The target was a short-chain dehydrogenase/reductase family protein from Pentapetalae.

Target sequence: MENNPRSSSSLPLAGRVAIVTGATRGMGREIAIHLHSLGARVTINYVSSSSKAELLVQELNDSSQPKSAIAVRADVSDPDEINNLFDQTEQEFGSKVHIVVNCAGVLDPKYPSLSETTLEDFDKTFTINTRGSFLCCKEAAKRVMRGGGGRIIMMSTSMVGGLAPGYGVYAASKAAVETMVKVLAKELKGSRITANCVAPGPVATEMFFAGKSDEMVKICLQGLVLWGGSVSQRILPRLLGFWPVMVGNGSMVKLLEPMEALLSRK

Starting nanobody, numbered sequentially along the chain: QLQLVESGGGLVQAGGSMRLSCAASGSIMFTPFGWHRQAPGKQRELVAAIVLDRTKYDDSVKGRFTISRDNTKNTVYLQMNSLKVEDTAVYYCARYSVFFNGDTQWGQGTQVTVSS

Modelled complex:
């Protein structure tokens, strides 16, 4: 019954080239695997885990899909390394990039209040989350294939709307990303490239408890990759939580409803 | 460096009760927490979890265990009633990250031994 689940002629991302940053761990890894399973050739970006990156590449480049993945080291906060990430991807796959998913980022594991956050920890967070996303957006806007349904996807957080104590600098760093992506989506009008954010949070974590959070994120990303954000998922007005929402209509970004607004509903 | 500090484990007779505590630094209001356990020779498994006002329990503990939290003390609890010998395990507190690629923080574990 399941003898040919992925014939190469029927795969929805066949012929597409993707870069996934932060792809050796967590959901970044799962996203890279998922795009590959849909037929994309994938660059696995990493900073410190070269052995994990090479192992994943070996797994993806098995005999059924040789030369479908590569690993490239790049610190997303370094403009030369971001430039090289795109250069190597284009060189190794012989194609322009179609899809960019930025999963790189940091969260201060001490959950400090704003007044207790050191300048060093503030700078670390903004350097990776905000400067890194800016550099990804900047290079993607130049290099992603125009007219071919290009996709730029940045990971944000529902904490931008949730405003929870202990997440202040993290949420602020991601709010800047959301604003940049909104502006970028307008600037890309007419190019057939869409730019969107995915903002997981407490609702995504609740779906983790239900065994579905990973799958929900994959489904949302698949929709953005395939249709450029024509897929939307509403935040449900539930007493107990909400789902991540991505809403788009081609070259425009619609952000998730702020969690604070949902929590304050009657 | 955030640490989760479990307490409350020990020896208890079958049918007895015990409460585990997990003290966390920083606010716990919007952060999901869970209790996991690992019996000898078995893999670590989820026992109970809480986020906001929602809870989840493994079928083997439903009706006997209750997870709760006190946001003012930054503490998560596991109340264990009607304990059975098969509940014997090391119990670990987990703080799950809301960051997409973030790592789960684990406590050191506390032993619970249920004797017949």
């Amino acid at each position: 019954m399941e003898n040919n689940p992925r014939s190469s002629s029927s795969l929805p991302l066949a012929g597409r080239v993707a870069i996934v940053t932060g792809a050796t761990r967590g959901m970044g890894r799962e996203i890279a695997i998922h795009l590959h399973s849909l037929g994309a050739r994938v660059t696995i970006n990493y900073v410190s885990s070269s052995s994990k990156a090479e192992l994943l590449v070996q797994e993806l480049n098995d005999s059924s899909q040789p030369k479908s993945a590569i690993a490239v080291r790049a610190d997303v906060s370094d403009p030369d390394e971001i430039n090289n990430l795109f250069d190597q991807t284009e060189q190794e796959f012989g194609s322009k990039v179609h899809i960019v998913v930025n999963c790189a980022g940091v969260l201060d594991p001490k959950y400090p209040s704003l007044s207790e956050t050191t300048l060093e920890d503030f700078d670390k967070t903004f350097t990776i989350n905000t400067r890194g996303s800016f550099l990804c957006c900047k290079e993607a806007a130049k290099r992603v294939m125009r007219g071919g349904g290009g996709r730029i996807i940045m990971m944000s957080t529902s904490m931008v709307g949730g405003l929870a104590p202990g997440y202040g600098v993290y949420a602020a760093s991601k709010a800047a990303v959301e604003t940049m992506v909104k502006v970028l989506a307008k600037e890309l009008k007419g190019s057939r490239i869409t730019a969107n954010c995915v903002a997981p949070g407490p609702v995504a974590t609740e779906m983790f408890f239900a065994g579905k959070s990973d799958e929900m994120v994959k489904i949302c990303l698949q929709g953005l990759v395939l249709w450029g954000g024509s897929v939307s998922q509403r935040i449900l007005p539930r007493l107990l939580g909400f789902w991540p929402v991505m809403v788009g209509n081609g070259s425009m970004v619609k952000l998730l409803e702020p969690m604070e607004a949902l929590l304050s509903r009657k | 460096q955030l640490q989760l500090v479990e307490s409350g484990g020990g020896l208890v007779q079958a049918g007895g009760s015990m409460r585990l505590s997990c003290a966390a630094s920083g606010s716990i209001m919007f952060t999901p927490f869970g209790w996991h356990r690992q019996a000898p020779g078995k893999q670590r498994e989820l026992v109970a979890a809480i986020v906001l006002d929602r809870t989840k329990y493994d079928d083997s503990v439903k009706g006997r265990f209750t997870i709760s939290r006190d946001n003012t003390k930054n503490t998560v609890y596991l109340q264990m009633n009607s304990l059975k010998v098969e509940d014997t395990a090391v119990y670990y507190c987990a703080r799950y990250s809301v960051f997409f690629n973030g790592d789960t923080q684990w406590g050191q574990g506390t032993q619970v031994t249920v004797s017949s």

All structures and binding outcomes were predicted from models of the complex, not measured.

The first step combined Leu52Asp, Arg54Gly, Phe100Ala and Gln105Tyr in the binder and scored below the starting design, which remained the baseline. In CDR3, Phe100 had rested against target Met27, Cys103 and Met155, and Gln105 had hydrogen-bonded to the backbone of target Pro109. The two CDR2 residues had only grazed the target. The variant could not be placed reliably, and no single substitution could be blamed.

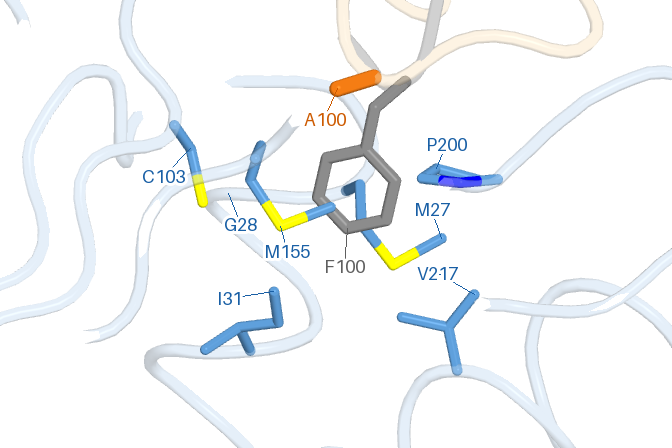
Phe100Ala, with the old side chain in gray, the new one in orange, and target residues including Met27, Cys103 and Met155 in blue. In every panel, a dashed line is a polar contact in that particular model; a bond that most other predictions lack is treated as absent in the text.

Thr104Ile, in CDR3, was computed to be unfavorable. The threonine had made no lasting contact with the target, and the variant gave no dependable pose, so contacts did not explain the decline.

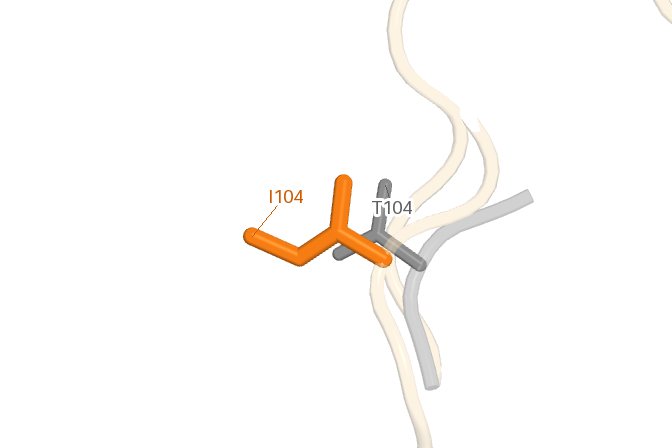
Thr104Ile, with no target residue near enough to draw.

Phe99Asp, also in CDR3, scored above the baseline and was carried forward. The phenyl ring had lain against target Gly105, Val106, Leu107 and Tyr170. Aspartate kept the contacts with Leu107 and Tyr170 and added a hydrogen bond to the latter, suggesting that a polar partner suited this tyrosine. The pose also moved, so the gain may not have been purely local: binder Phe30 met target Met159 and binder Pro32 met target Pro202, while binder Phe100 left target Cys103 and Met155.

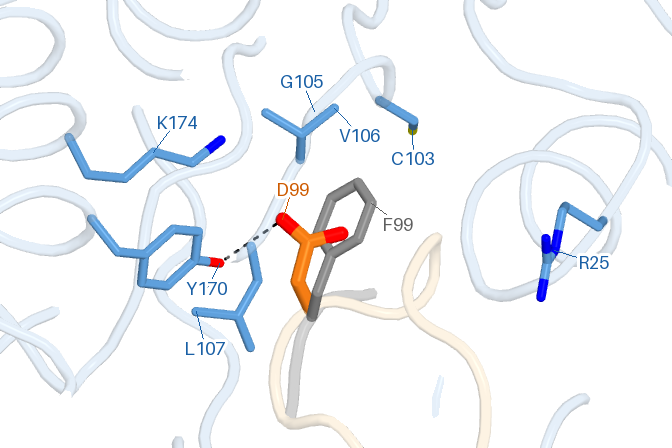
Phe99Asp among target residues including Gly105, Val106, Leu107 and Tyr170.

The next step joined Phe30Ile, Leu52Asp, Phe100Ala and Thr104Leu, and was computed to be favorable, so all four entered the baseline. Binder Phe100 had been touching target Gly26, Met27, Ala204, Thr205 and Met216. In a shifted pose, alanine sat against target Met27 and Met155 and formed a main-chain hydrogen bond with the Met27 backbone, perhaps because its small size let the loop approach more closely. In CDR1, Ile30 preserved the phenylalanine's hydrophobic contacts with target Met159 and Ala164, while binder Asp52 and Leu104 had no consistent partners. Credit could not be divided, especially as Leu52Asp and Phe100Ala had also appeared in the unfavorable first step.

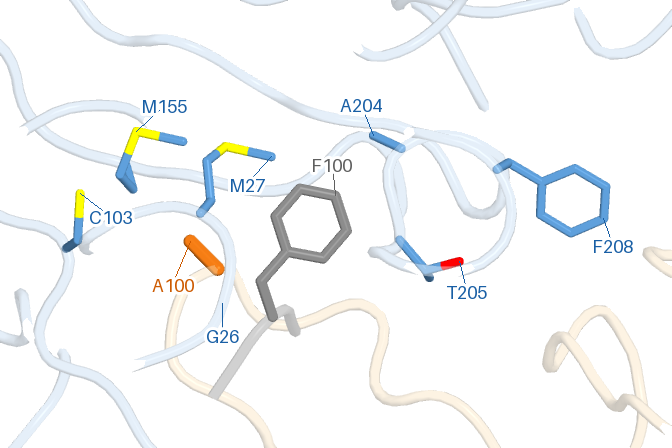
Phe100Ala near target Gly26, Met27, Met155 and Thr205.

With Asn101Phe in CDR3, the design scored below the baseline. Asparagine had contacted target Gly22 and hydrogen-bonded through its backbone to target Arg25. The ring instead lay against target Met27, Asp214 and Val217. The binder moved, and its Ala100 lost both the backbone bond to target Met27 and the contact with Met155, a plausible cost of accommodating the ring.

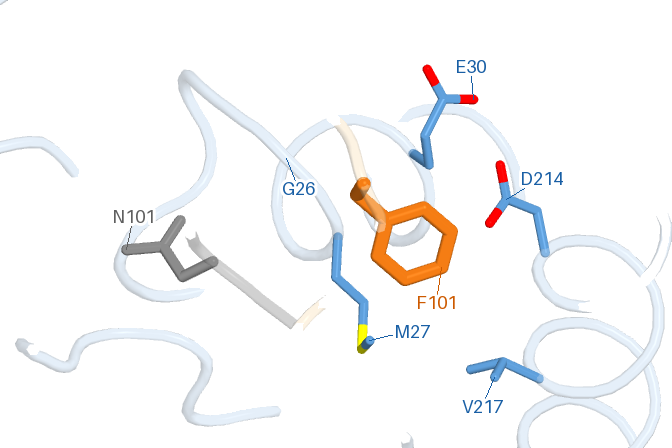
Asn101Phe beside target Met27, Asp214 and Val217, with the old binder overlaid on the new pose.

Val98Met, in CDR3, was computed to be favorable and became part of the baseline. Methionine retained valine's contacts with target Met159, Tyr167 and Pro202 and also reached Gly201. Its longer, flexible side chain probably filled this largely nonpolar patch better, although binder Asn101 lost touch with target Gly22.

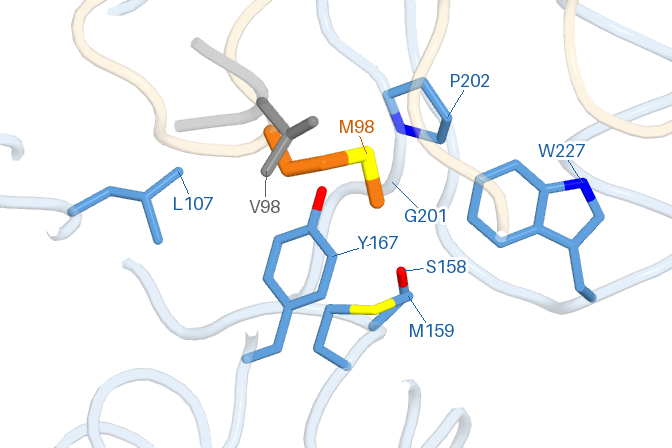
Val98Met with target Met159, Tyr167, Gly201 and Pro202.

Gly102Ser scored far below the baseline. This CDR3 glycine had just brushed target Gly26, and serine made similarly faint contact with Gly26 and Leu107. As the pose changed, however, target Arg25 lost its packing against binder Asn101 and its salt bridge with binder Asp103, which may have accounted for the drop.

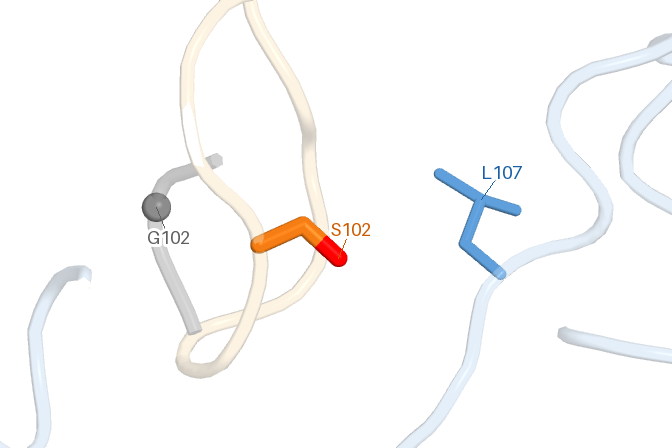
Gly102Ser near target Leu107, with the old binder overlaid on the new pose.

At the same position, Gly102Asn scored about level with the baseline, and glycine was retained. Asparagine settled against target Gly26 and hydrogen-bonded to target Asp214, while in the altered pose binder Asp99 lost its bond to target Tyr170. Gain and loss may have cancelled. Since the larger asparagine was tolerated, size alone could not explain the serine result.

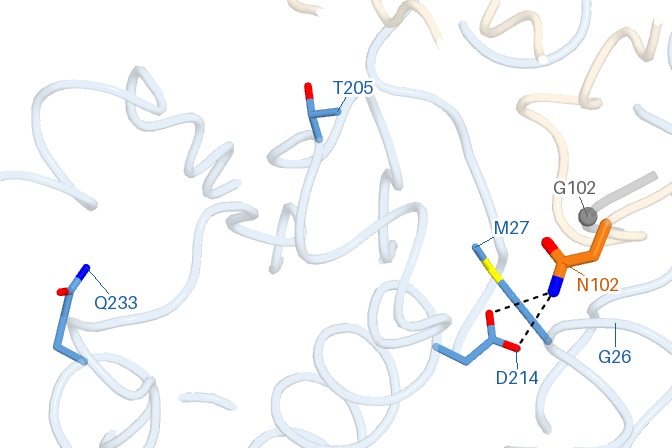
Gly102Asn with target Gly26, Thr205 and Asp214.

Arg95Leu, at the start of CDR3, was computed to be strongly unfavorable. Arginine had leaned on target Tyr111, whereas the shorter leucine found no stable partner. The binder shifted, parting its Gln3 from target Lys110 and its Ser27 from target Pro165, and breaking the bond from its Gln105 to target Pro109. Arginine's long reach to the aromatic ring thus appeared to steady a wider area.

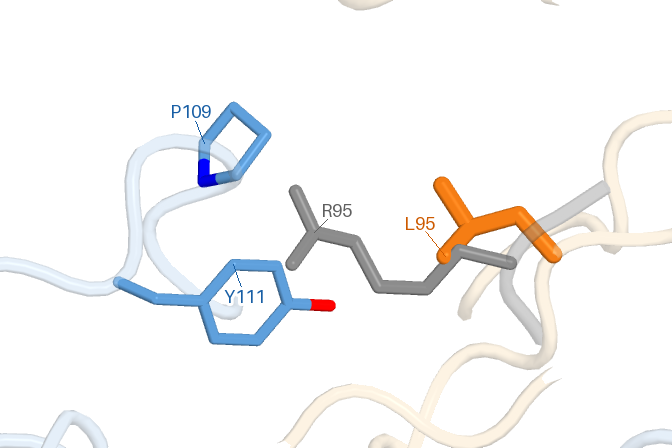
Arg95Leu beside target Pro109 and Tyr111.

Together, Ile28Val, Met98Pro, Ala100Val and Gln105Tyr scored far below the baseline. No trustworthy pose emerged. Binder Ile28 had lacked a regular contact, but Met98 had packed around target Met159, and Ala100 and Gln105 had both bonded to the target backbone. Proline's rigidity or the added bulk at the latter two positions might have disturbed CDR3, though the effects were not separable.

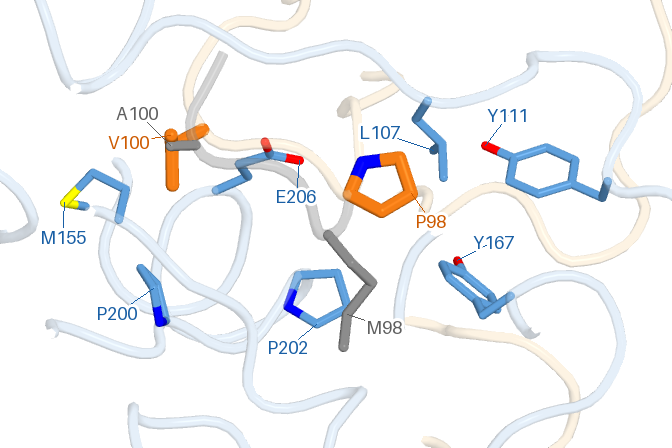
Met98Pro and Ala100Val near target Met155, Tyr167 and Pro202.

The substitution Asn101Trp was computed to be highly unfavorable. Tryptophan kept asparagine's packing with target Arg25, spread across target Cys103 through Val106 and Tyr170, and bonded to the backbones of Gly26 and Cys103. The hydrogen bond to Arg25 disappeared, as did binder Gln3's contact with target Lys110. These contacts did not readily explain so large a fall, but alongside phenylalanine the result suggested that bulky aromatics fitted poorly here.

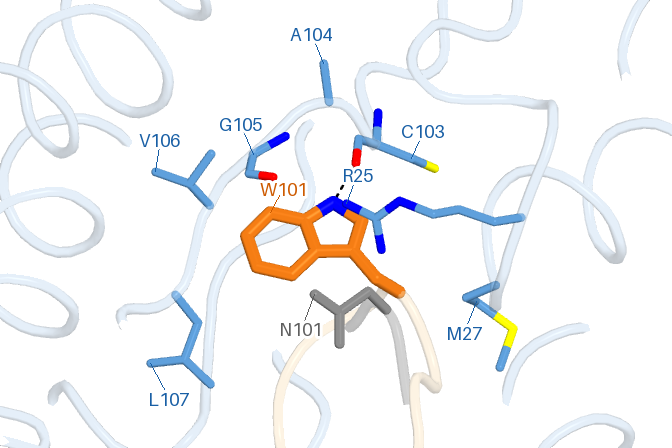
Asn101Trp among target Arg25, Cys103, Ala104, Gly105 and Val106.

In CDR2, Ile50Tyr scored far below the baseline. Neither side chain engaged the target consistently, so the effect was presumably indirect. The binder repositioned, gaining a contact between its Ile30 and target Tyr111 and a bond from its Met98 backbone to target Tyr170. Meanwhile, its Ser27 and Met29 left target Pro165, and its Gln3 left target Lys110.

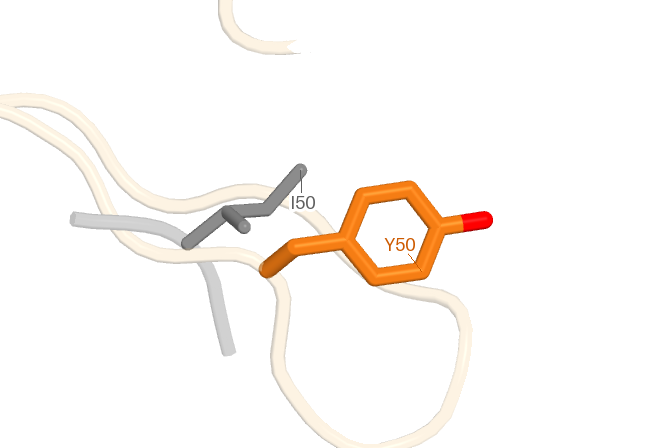
Ile50Tyr, with no target residue within drawing distance.

A step combining Ile30Tyr, Arg54Lys, Met98Pro and Leu104Ile was computed to be markedly unfavorable. Binder residue 30 exchanged target Met159 and Ala164 for Pro165, which binder Ser27 and Met29 no longer touched in the new pose. Binder Pro98 contacted target Leu107 and Tyr167 but gave up Met159, Gly201 and Pro202. The other two positions stayed without firm contacts. Lost packing around target Met159 was a possible cause, though no substitution was isolated.

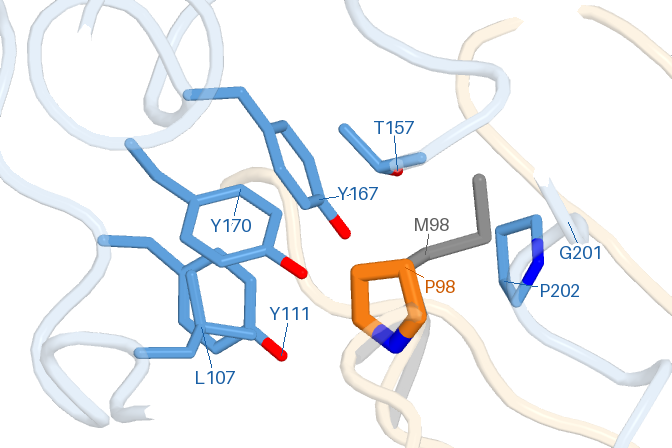
Met98Pro with target Leu107, Tyr167, Gly201 and Pro202.

Thr31His, in CDR1, scored far below the baseline. Threonine had hydrogen-bonded to target Tyr167, and the histidine variant could not be positioned with confidence. The larger ring may have been unable to reproduce that bond's geometry.

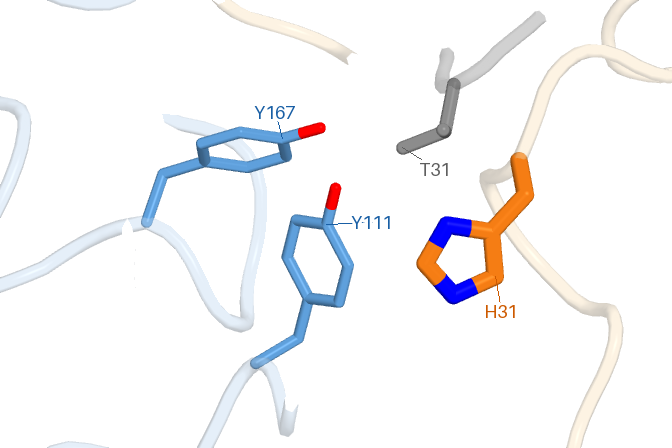
Thr31His beside target Tyr111 and Tyr167.

Asn101Ser was computed to be roughly neutral and was not adopted. Serine traded asparagine's packing and backbone bond with target Arg25 for a main-chain bond with target Gly26. Both small polar residues therefore seemed acceptable where the aromatics had fared poorly.

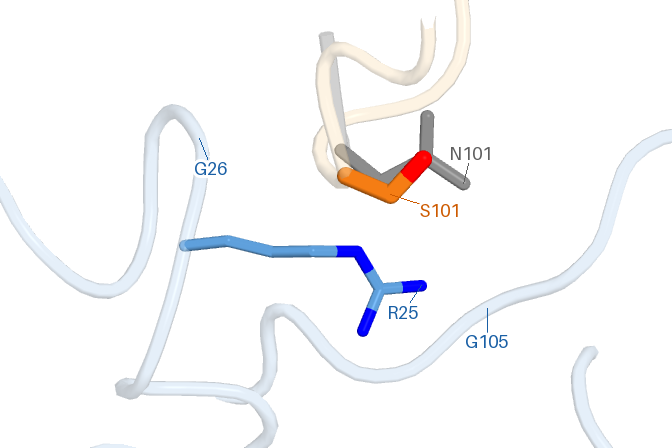
Asn101Ser near target Arg25, Gly26 and Gly105.

The best design carried Phe30Ile, Leu52Asp, Val98Met, Phe99Asp, Phe100Ala and Thr104Leu. It scored far above the start, and its interface was predicted with moderate confidence.

Final sequence: QLQLVESGGGLVQAGGSMRLSCAASGSIMITPFGWHRQAPGKQRELVAAIVDDRTKYDDSVKGRFTISRDNTKNTVYLQMNSLKVEDTAVYYCARYSMDANGDLQWGQGTQVTVSS

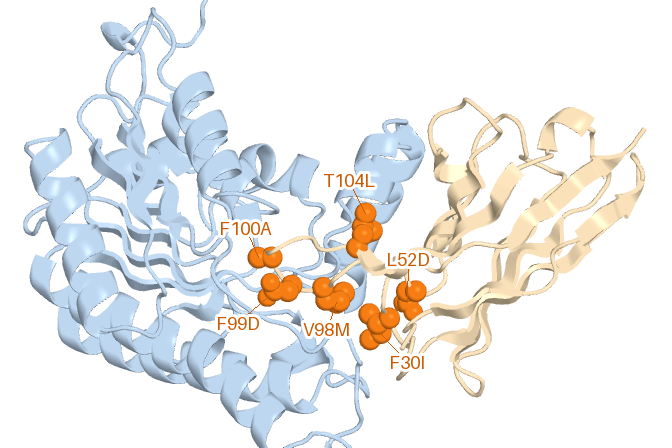
The final complex, with the target in pale blue, the binder in pale orange, and side chains differing from the start as orange spheres.

Against this target, the predictions favored an interface led by CDR3. Single substitutions supported a long, flexible hydrophobic residue at binder position 98, facing target Met159, Tyr167 and Pro202, and aspartate at 99, bonded to target Tyr170. Alanine at 100 beside target Met27 and isoleucine at 30 beside target Met159 were supported only as part of a group. The models also preferred keeping binder Arg95 against target Tyr111, binder Thr31 bonded to target Tyr167, a small polar residue at 101, and glycine or asparagine at 102. Binder Asp103 and Gln105 supplied polar links to target Arg25 and Pro109, respectively.

The predictions disfavored aromatics at binder position 101, serine at 102, leucine at 95, histidine at 31, tyrosine at 50, isoleucine at 104, and the combinations containing proline at 98.